Biochemist: The target is a sensor domain-containing protein from Mycobacteroides.

Target sequence: MATIYAPLRATSVRILGLLAAIMLAHTPAVAQADPSPRPIDTWLASIEEARQAADFPRLEPVEGTPVDAPQQDAPTTPNDCKAAFGQQAAYGSSSFTAFRSTTYRGFTDTEPGKPRGIVMITQSIGLYADHRAAQDALNLLAPSLTKCTELHDKLFDFTTSKPDPSTIKLVASFHTNALYKVKSSALVHVSVMGIPNSEQATQAILDRIASRIT

Starting minibinder: MKKFKIEEVVPIAGLPFLHVIAKKGTTAEEVVRMLKEKKGIDAAILYQEKLDDGNLRLFIQDRRKELEGEVVEE

Backbone model:
């Protein structure tokens, strides 16, 4: 997994043009070792909210979340299918200004010696410059996801629909539901896998997130 | 003979999964047992499907890697 991370700017950069050296020494970069919480950091559903929405108390945060950059897509995934399970293709086709994602995961109880199932919830938000930019990002997803379904690839066996112009719904086997939705200048994604109530849980989590986005 | 092949690692919802094809006659339980015994993998299954040729497709993740790296706070 590779995270795209903008490096901190070194203050030793020299500006050709005579007078900026003192300005560079006093740049805000020195003052901000640990940035203040951003509004986007407060919008996602908490682990307890996710547990309640899914009616699955054994959910736990996945190591390494929350993240502030979209996860990299696998190079072997067909291009039209990358946005079905990948974040870079879904959000990175347009210039977002901020991103945040968390993943929660749990395991079902089974009889001793029997395989456990996986329950997984992913939620992510990309902020764009304005509503039109967020809507454009959503509009680029729809034809790609439709082309993916036309491949009839068993790994990407889902259907898509648009309940309204700002929402894309995906339904797949193994109790998987996902929603993409534009709210204000944000593109929100929620997916729930592995539980029979995944549609209800996906909607509940999405509604919670959307209620917080201003 | 019971056998399977790990075809690739596939990201699903940003997490790596083992894409496994088990030969006809090998069950999901046997794959999980063999992964534990021979590779030390404590497997959980996201998805399984019987293919047209009778083989079994599985998407599997090692439970231990998740728990070992997790920071627990009260």
């Amino acid at each position: 997994m590779a995270t795209i991370y903008a490096p901190l700017r070194a203050t030793s950069v020299r500006i050709l043009g005579l007078l900026a050296a003192i300005m560079l020494a006093h740049t805000p970069a020195v003052a901000q070792a640990d940035p203040s919480p951003r509004p986007i950091d407060t919008w996602l559903a908490s682990i307890e909210e996710a547990r309640q929405a899914a009616d699955f108390p054994r959910l736990e945060p996945v190591e390494g979340t929350p993240v502030d950059a979209p996860q990299q897509d696998a190079p072997t995934t067909p291009n039209d299918c990358k946005a079905a399970f990948g974040q870079q293709a879904a959000y990175g086709s347009s210039s977002f200004t901020a991103f945040r994602s968390t993943t929660y995961r749990g395991f079902t109880d089974t009889e001793p010696g029997k395989p456990r199932g996986i329950v997984m919830i992913t939620q992510s938000i990309g902020l764009y410059a304005d509503h039109r930019a967020a809507q454009d990002a959503l509009n680029l997803l729809a034809p790609s996801l439709t082309k993916c379904t036309e491949l009839h690839d068993k790994l990407f066996d889902f259907t898509t629909s648009k309940p309204d112009p700002s929402t894309i719904k995906l339904v797949a086997s193994f109790h998987t539901n996902a929603l993409y939705k534009v709210k204000s200048s944000a593109l929100v994604h929620v997916s729930v896998m592995g539980i029979p109530n995944s549609e209800q849980a996906t909607q509940a989590i999405l509604d919670r997130i959307a209620s917080r986005i201003t | 003979m019971k056998k399977f092949k790990i075809e690739e690692v596939v990201p699903i919802a940003g997490l790596p999964f083992l894409h496994v094809i088990a030969k006809k006659g090998t069950t999901a339980e046997e794959v999980v047992r063999m992964l534990k015994e021979k590779k030390g993998i404590d497997a959980a299954i996201l998805y399984q499907e019987k293919l047209d040729d009778g083989n079994l497709r599985l998407f599997i993740q090692d439970r231990r890697k998740e728990l070992e790296g997790e920071v627990v706070e009260e």

Structural biologist: All the structures and binding effects here come from computational prediction, not laboratory measurement.

Biochemist: What do F17P and R63E do to the binder's predicted affinity?

Structural biologist: They lower it. The binder's Phe17 packs against target Ile118 and Met120, and its Arg63 sits near the like-charged target Arg116. The variant has no reliable pose, so its contacts are unknown. Proline may disrupt the strand at 17.

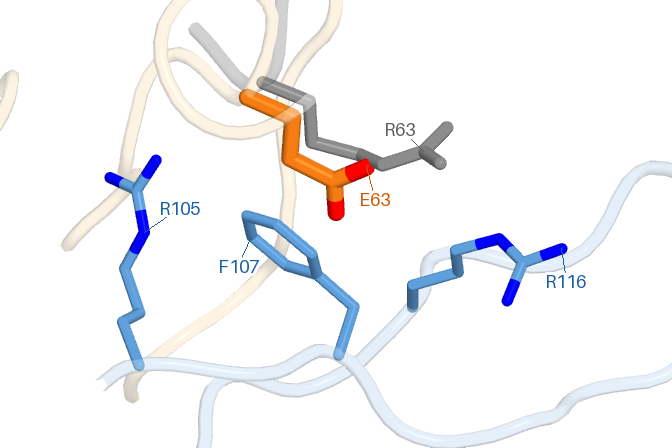
R63E overlaid on the earlier pose near Arg105, Phe107 and Arg116, with the old side chain gray, the new orange and target residues blue. Dashes in these pictures mark polar contacts in a single prediction; a bond that most other predictions lack is treated as absent in the text.

Biochemist: Are P11F and R63E predicted to strengthen or weaken binding?

Structural biologist: To strengthen it greatly, making this the running best. Binder Glu63 forms a salt bridge with target Arg116, plausibly turning repulsion into attraction, and stays against Phe107. Binder Phe11 rests on target Ala74, as proline did, and may suit its strand better. The pose shifts, and neither change can take sole credit.

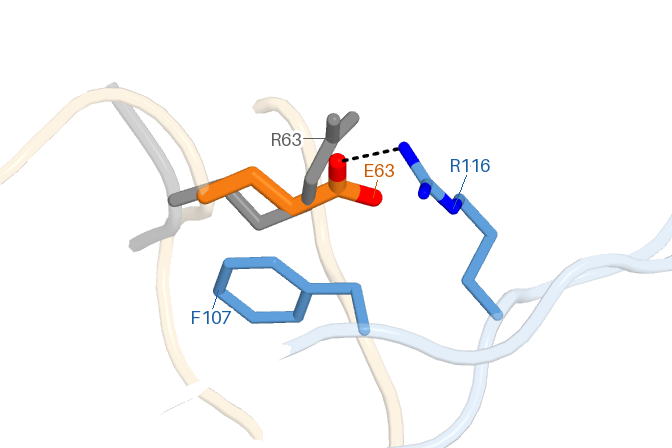
R63E beside target Phe107 and Arg116.

Biochemist: Does the variant with A13N and Y47K outperform the running best?

Structural biologist: No, they are predicted to perform alike. Binder Ala13, in a loop, packs on target Phe85; Asn13 hydrogen-bonds backbone to backbone with it, and also bonds to Ser191. Binder Lys47 keeps tyrosine's contact with target Phe174 and pairs with Asp157. Losses elsewhere, including a salt bridge to target Lys154, may offset this.

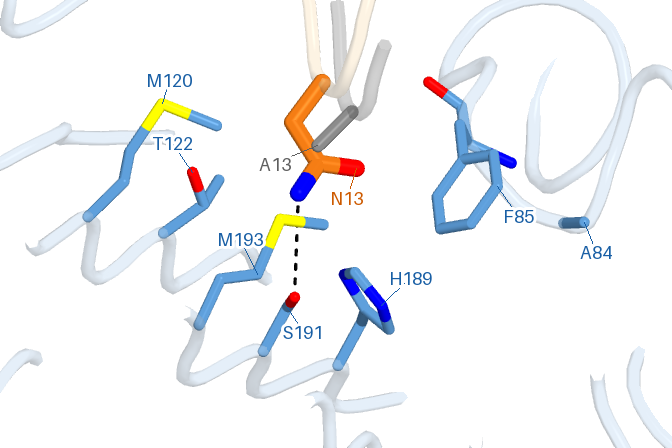
A13N near target Phe85, Thr122 and Ser191, with the old binder overlaid on the new pose.

Biochemist: Do V10I and K50E make the modelled binding better?

Structural biologist: No, worse. Binder position 10 leans on target Leu155 either way, and 50 has no steady contact. Binder Glu63 loses its packing on target Arg116, but the contacts offer little explanation.

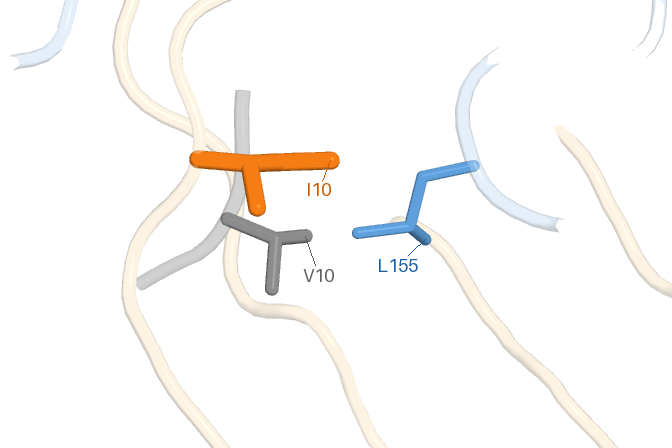
V10I beside target Leu155.

Biochemist: How do A13N and E66D affect predicted affinity?

Structural biologist: They lower it. Binder Asn13 again bonds to target Phe85 and Ser191. The binder's Glu66 hydrogen-bonds to the backbone of the target's own Glu63, while the shorter Asp66 makes no steady contact. That lost reach may matter, though the pose also shifts.

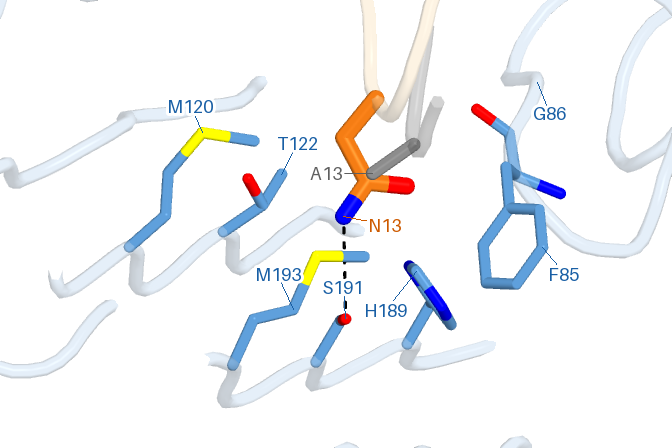
A13N near target Phe85, Met120 and Ser191, with the old binder overlaid on the new pose.

Biochemist: Should A13N, Y47K and K50E strengthen or weaken binding?

Structural biologist: Neither; predicted binding stays about the same. Binder Asn13 and Lys47 repeat their polar contacts, and Glu50 finds no partner. Binder Ile12 moves from target Phe174 to Phe85 and Met120, apparently an even trade overall.

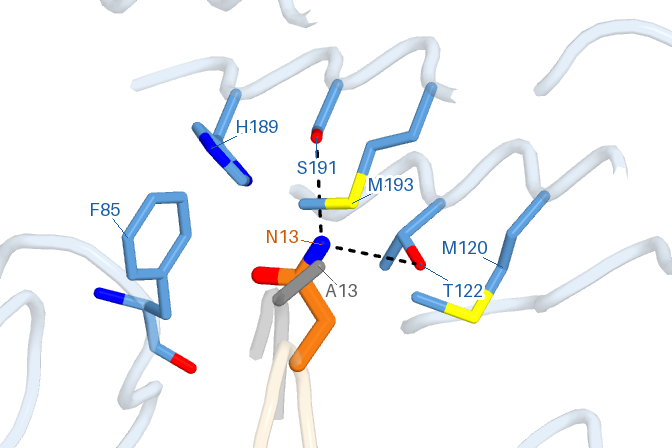
A13N near target Phe85, Thr122 and Ser191, with the old binder overlaid on the new pose.

Biochemist: Does the variant with E8Q, G40N and Y47K beat the running best?

Structural biologist: No, it is predicted to underperform. Binder Gln8 only grazes target Leu155, position 40 stays out of contact, and Lys47 meets target Phe174 without the Asp157 salt bridge. The shifted binder also loses position 13's contact with target Phe85, which may contribute.

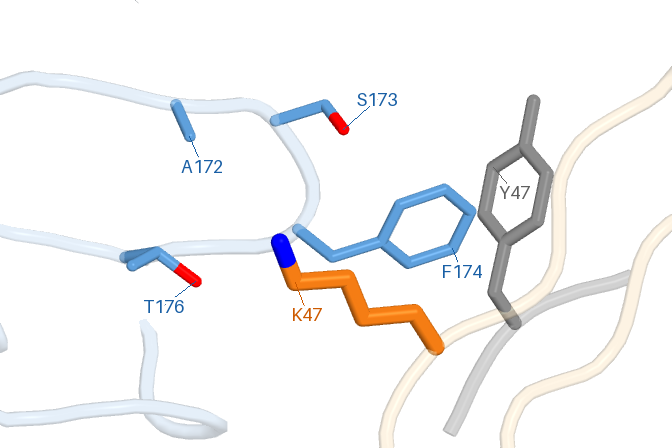
Y47K near target Ser173 and Phe174.

Biochemist: Do A13N and E68T improve computed binding?

Structural biologist: No, it stays about the same. Binder position 68 has no steady contact either way. Asn13 makes its usual bonds while binder Val10 leaves target Leu155, so it seems to rearrange the interface without a net gain.

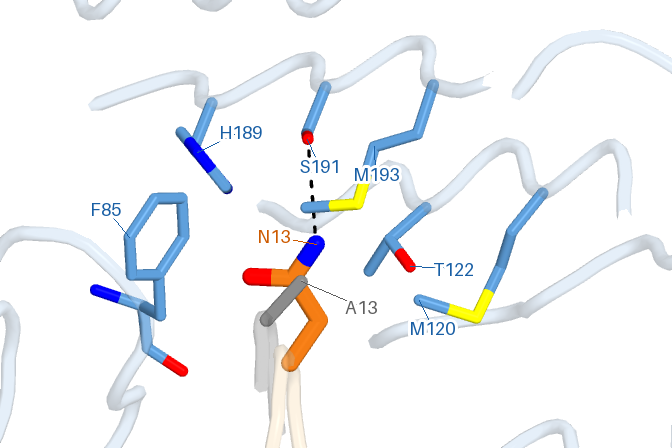
A13N near target Phe85, Thr122 and Ser191, with the old binder overlaid on the new pose.

Biochemist: What happens to predicted affinity with I12E, I45S and E66D?

Structural biologist: It falls sharply, and the pose is different. Binder Ile12 packs against target Leu155, Phe174 and Met193; Glu12 only skims Phe85, Met120 and Met193. A charge on this greasy surface is the likeliest cause. Binder Ser45 keeps isoleucine's contacts, while Asp66 again loses touch.

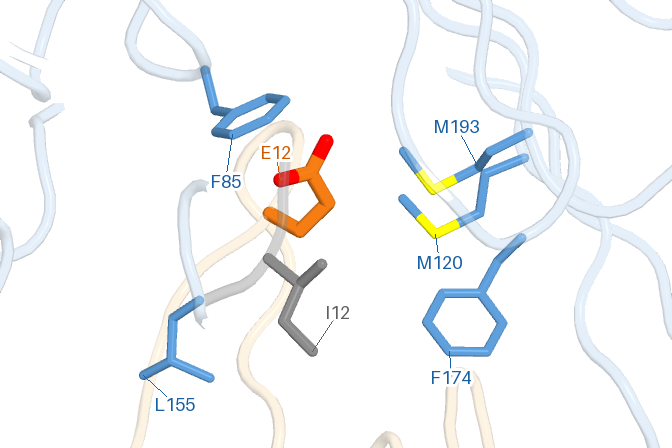
I12E among target Phe85, Met120, Leu155, Phe174 and Met193.

Biochemist: Are F11N, L46F and E66P expected to strengthen or weaken binding?

Structural biologist: To weaken it. Binder Asn11 still touches target Ala74, but is less hydrophobic. On the third strand, Phe46 adds target Ile118 to leucine's Phe174 and Met193, while Pro66 loses the hydrogen bond to target Glu63. The cause can't be isolated.

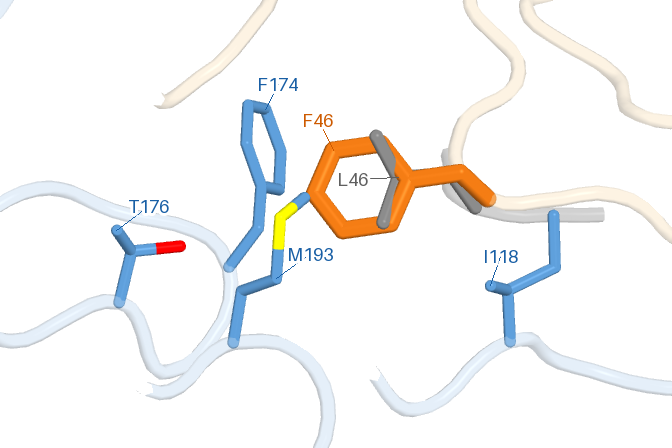
L46F near target Ile118, Phe174 and Met193.

Biochemist: Does the variant with F11Y and E66K outperform the running best?

Structural biologist: No, the predictions are alike. Binder Tyr11 keeps an aromatic ring on target Ala74. Binder Lys66 touches target Glu63 without the hydrogen bond, so that bond seems dispensable, perhaps because the like-charge repulsion goes too.

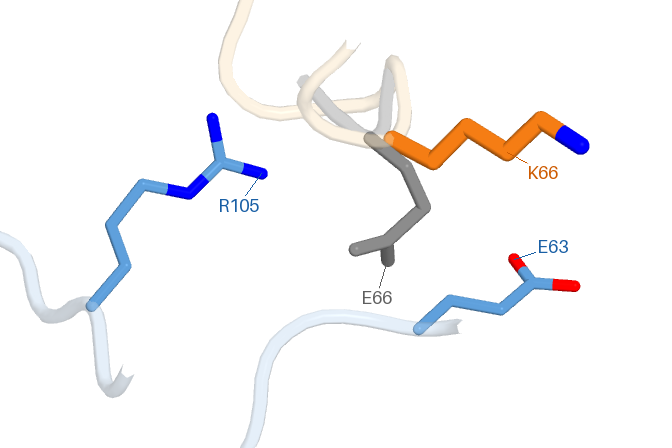
E66K near target Glu63 and Arg105, with the old binder overlaid on the new pose.

Biochemist: Do E8Q, A13N and R57M make modelled binding better?

Structural biologist: Yes, and all three carry forward. Binder Gln8 hydrogen-bonds to target Thr76, where glutamate had no steady partner, and Asn13 bonds to target Phe85, Thr122 and Ser191. Binder Met57 packs against target Lys154, which arginine only brushed, plausibly because methionine carries no repelling charge. E8Q and A13N gave no gain in earlier combinations, so context seems important.

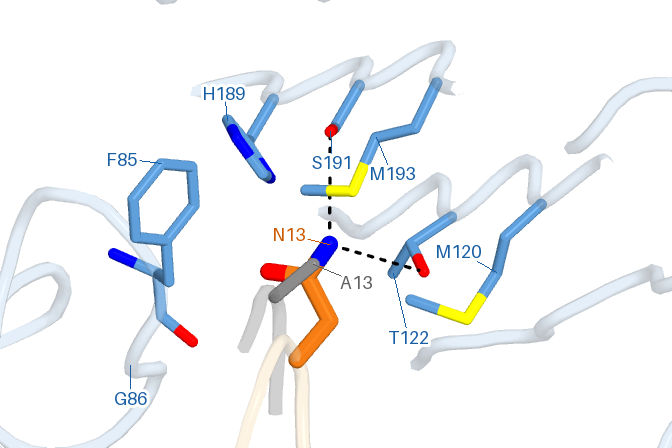
A13N near target Phe85, Thr122 and Ser191, with the old binder overlaid on the new pose.

Biochemist: What do Y47K and F59I do to predicted affinity?

Structural biologist: They raise it, giving a new running best. Binder Lys47 keeps tyrosine's contacts with target Ser173 and Phe174 and adds a hydrogen bond to the Lys154 backbone. Binder Ile59 packs on target Leu155, as phenylalanine did, and Met57 now joins it. The smaller residue may let these strands settle, but neither change is tested alone.

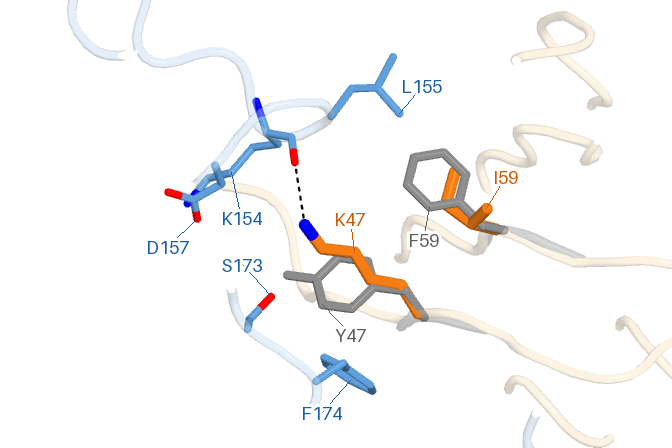
Y47K and F59I near target Lys154, Leu155, Ser173 and Phe174.

Biochemist: Are F17L, H19I and A44W predicted to strengthen or weaken binding?

Structural biologist: To weaken it greatly, leaving no trustworthy pose. In the running best, binder Phe17 touches target Met120, His19 touches Leu155, and Ala44 nestles against Phe107, Arg116 and Ile118. Tryptophan may not fit there, though the other changes could contribute.

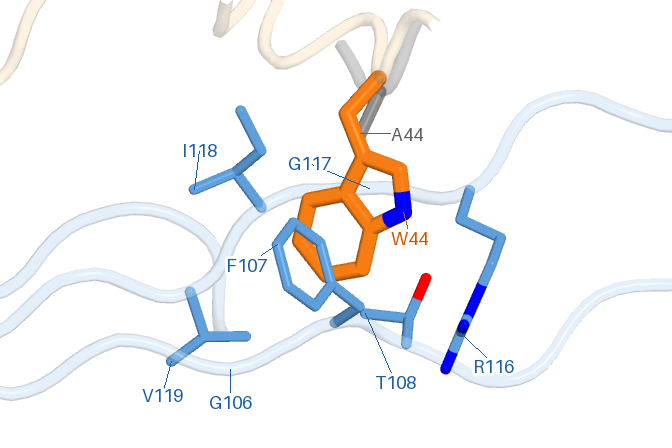
A44W overlaid on the earlier pose near target Phe107, Arg116 and Ile118.

Biochemist: Does the variant with L15M and L46P beat the running best?

Structural biologist: No, it is predicted to do far worse. Binder Met15 reaches beyond target Val62 to Thr103 and Met120, and Pro46 keeps leucine's partners. But binder Ile12 comes off target Met120 and Met193. Proline may distort the strand beside binder Ile45, whose backbone pairs with the target.

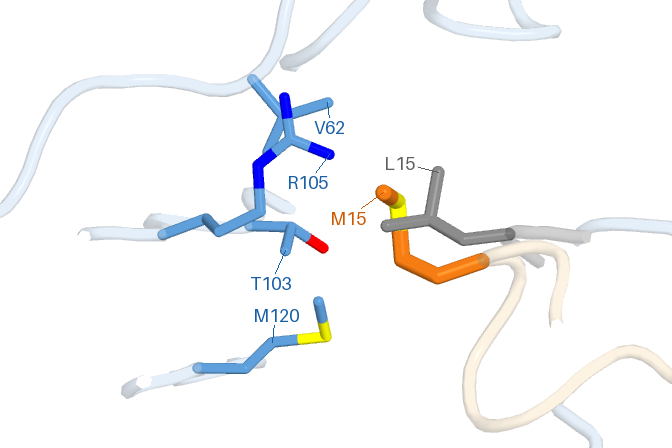
L15M near target Val62, Thr103 and Met120.

Biochemist: Do F11Y, A44S and L46Y improve computed binding?

Structural biologist: No, it is much worse. Binder Tyr11, tolerated earlier, stays on target Ala74. Binder Ser44 loses alanine's contact with target Arg116, and Tyr46 gives up Ile118 while hydrogen-bonding to Thr176. Added hydroxyls and bulk probably suit this nonpolar patch poorly.

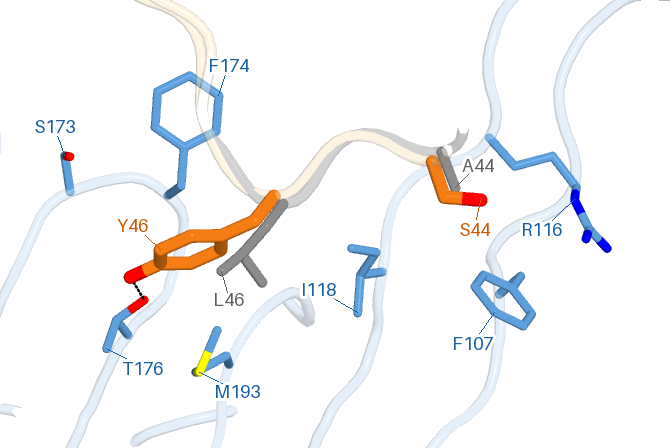
L46Y and A44S near target Phe107, Arg116, Ile118, Thr176 and Met193.

Biochemist: What do K50E and V71D do to predicted affinity?

Structural biologist: Nothing meaningful. Binder Glu50 just brushes target Lys154, where lysine had no steady contact, and position 71 engages nothing either way. The running best stays.

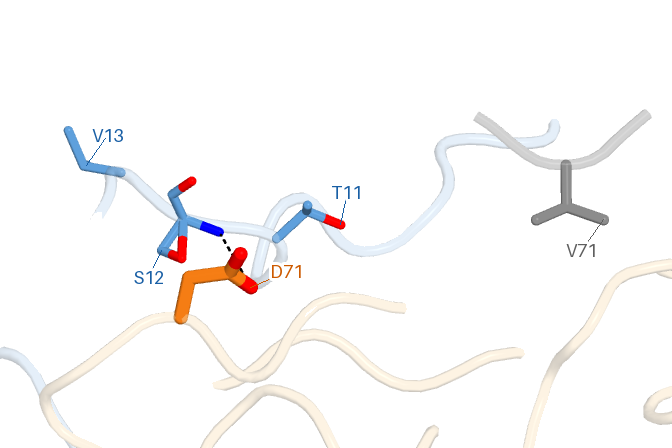
V71D with target Thr11, Ser12 and Val13, the old binder overlaid on the new pose.

Biochemist: Which design is best overall?

Structural biologist: The one combining E8Q, P11F, A13N, Y47K, R57M, F59I and R63E. It is predicted to bind far better than the start, with a confidently modelled interface.

Final sequence: MKKFKIEQVVFINGLPFLHVIAKKGTTAEEVVRMLKEKKGIDAAILKQEKLDDGNLMLIIQDERKELEGEVVEE

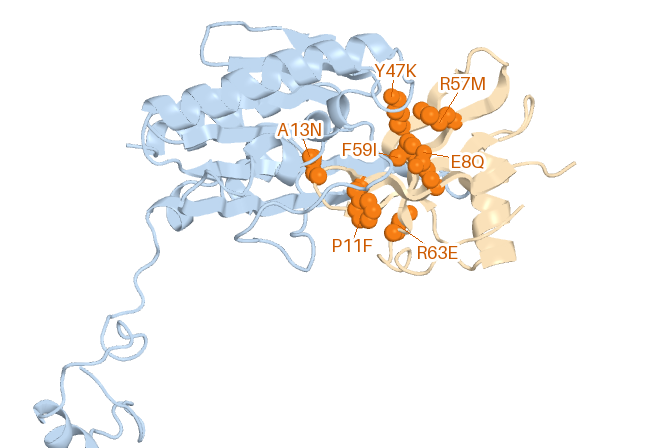
The final complex, with the target pale blue, the binder pale orange and side chains that differ from the start as orange spheres.

Biochemist: What does this target want from a binder?

Structural biologist: The predictions favor a hydrophobic center with backbone pairing. Binder Ile12, Leu15, Phe17 and Leu46 cover target Val62, Phe85, Ile118, Met120 and Met193, while Ile45 pairs with the backbone of target Arg116 and Ile118. Binder 44 appears to need a small nonpolar side chain, 11 an aromatic, and 57 and 59 uncharged, greasy ones against target Lys154 and Leu155.

Around that center, they favor polar partners: binder Glu63 for target Arg116, Gln8 for Thr76, Asn13 for the Phe85 backbone, and Lys47 for Ser173 and the Lys154 backbone. These help in combination, and extra contacts alone guarantee nothing.

They argue against proline at binder 17 or 46, charge at 12, bulk or hydroxyls at 44 and 46, and aspartate at 66, although each was tried only alongside other changes.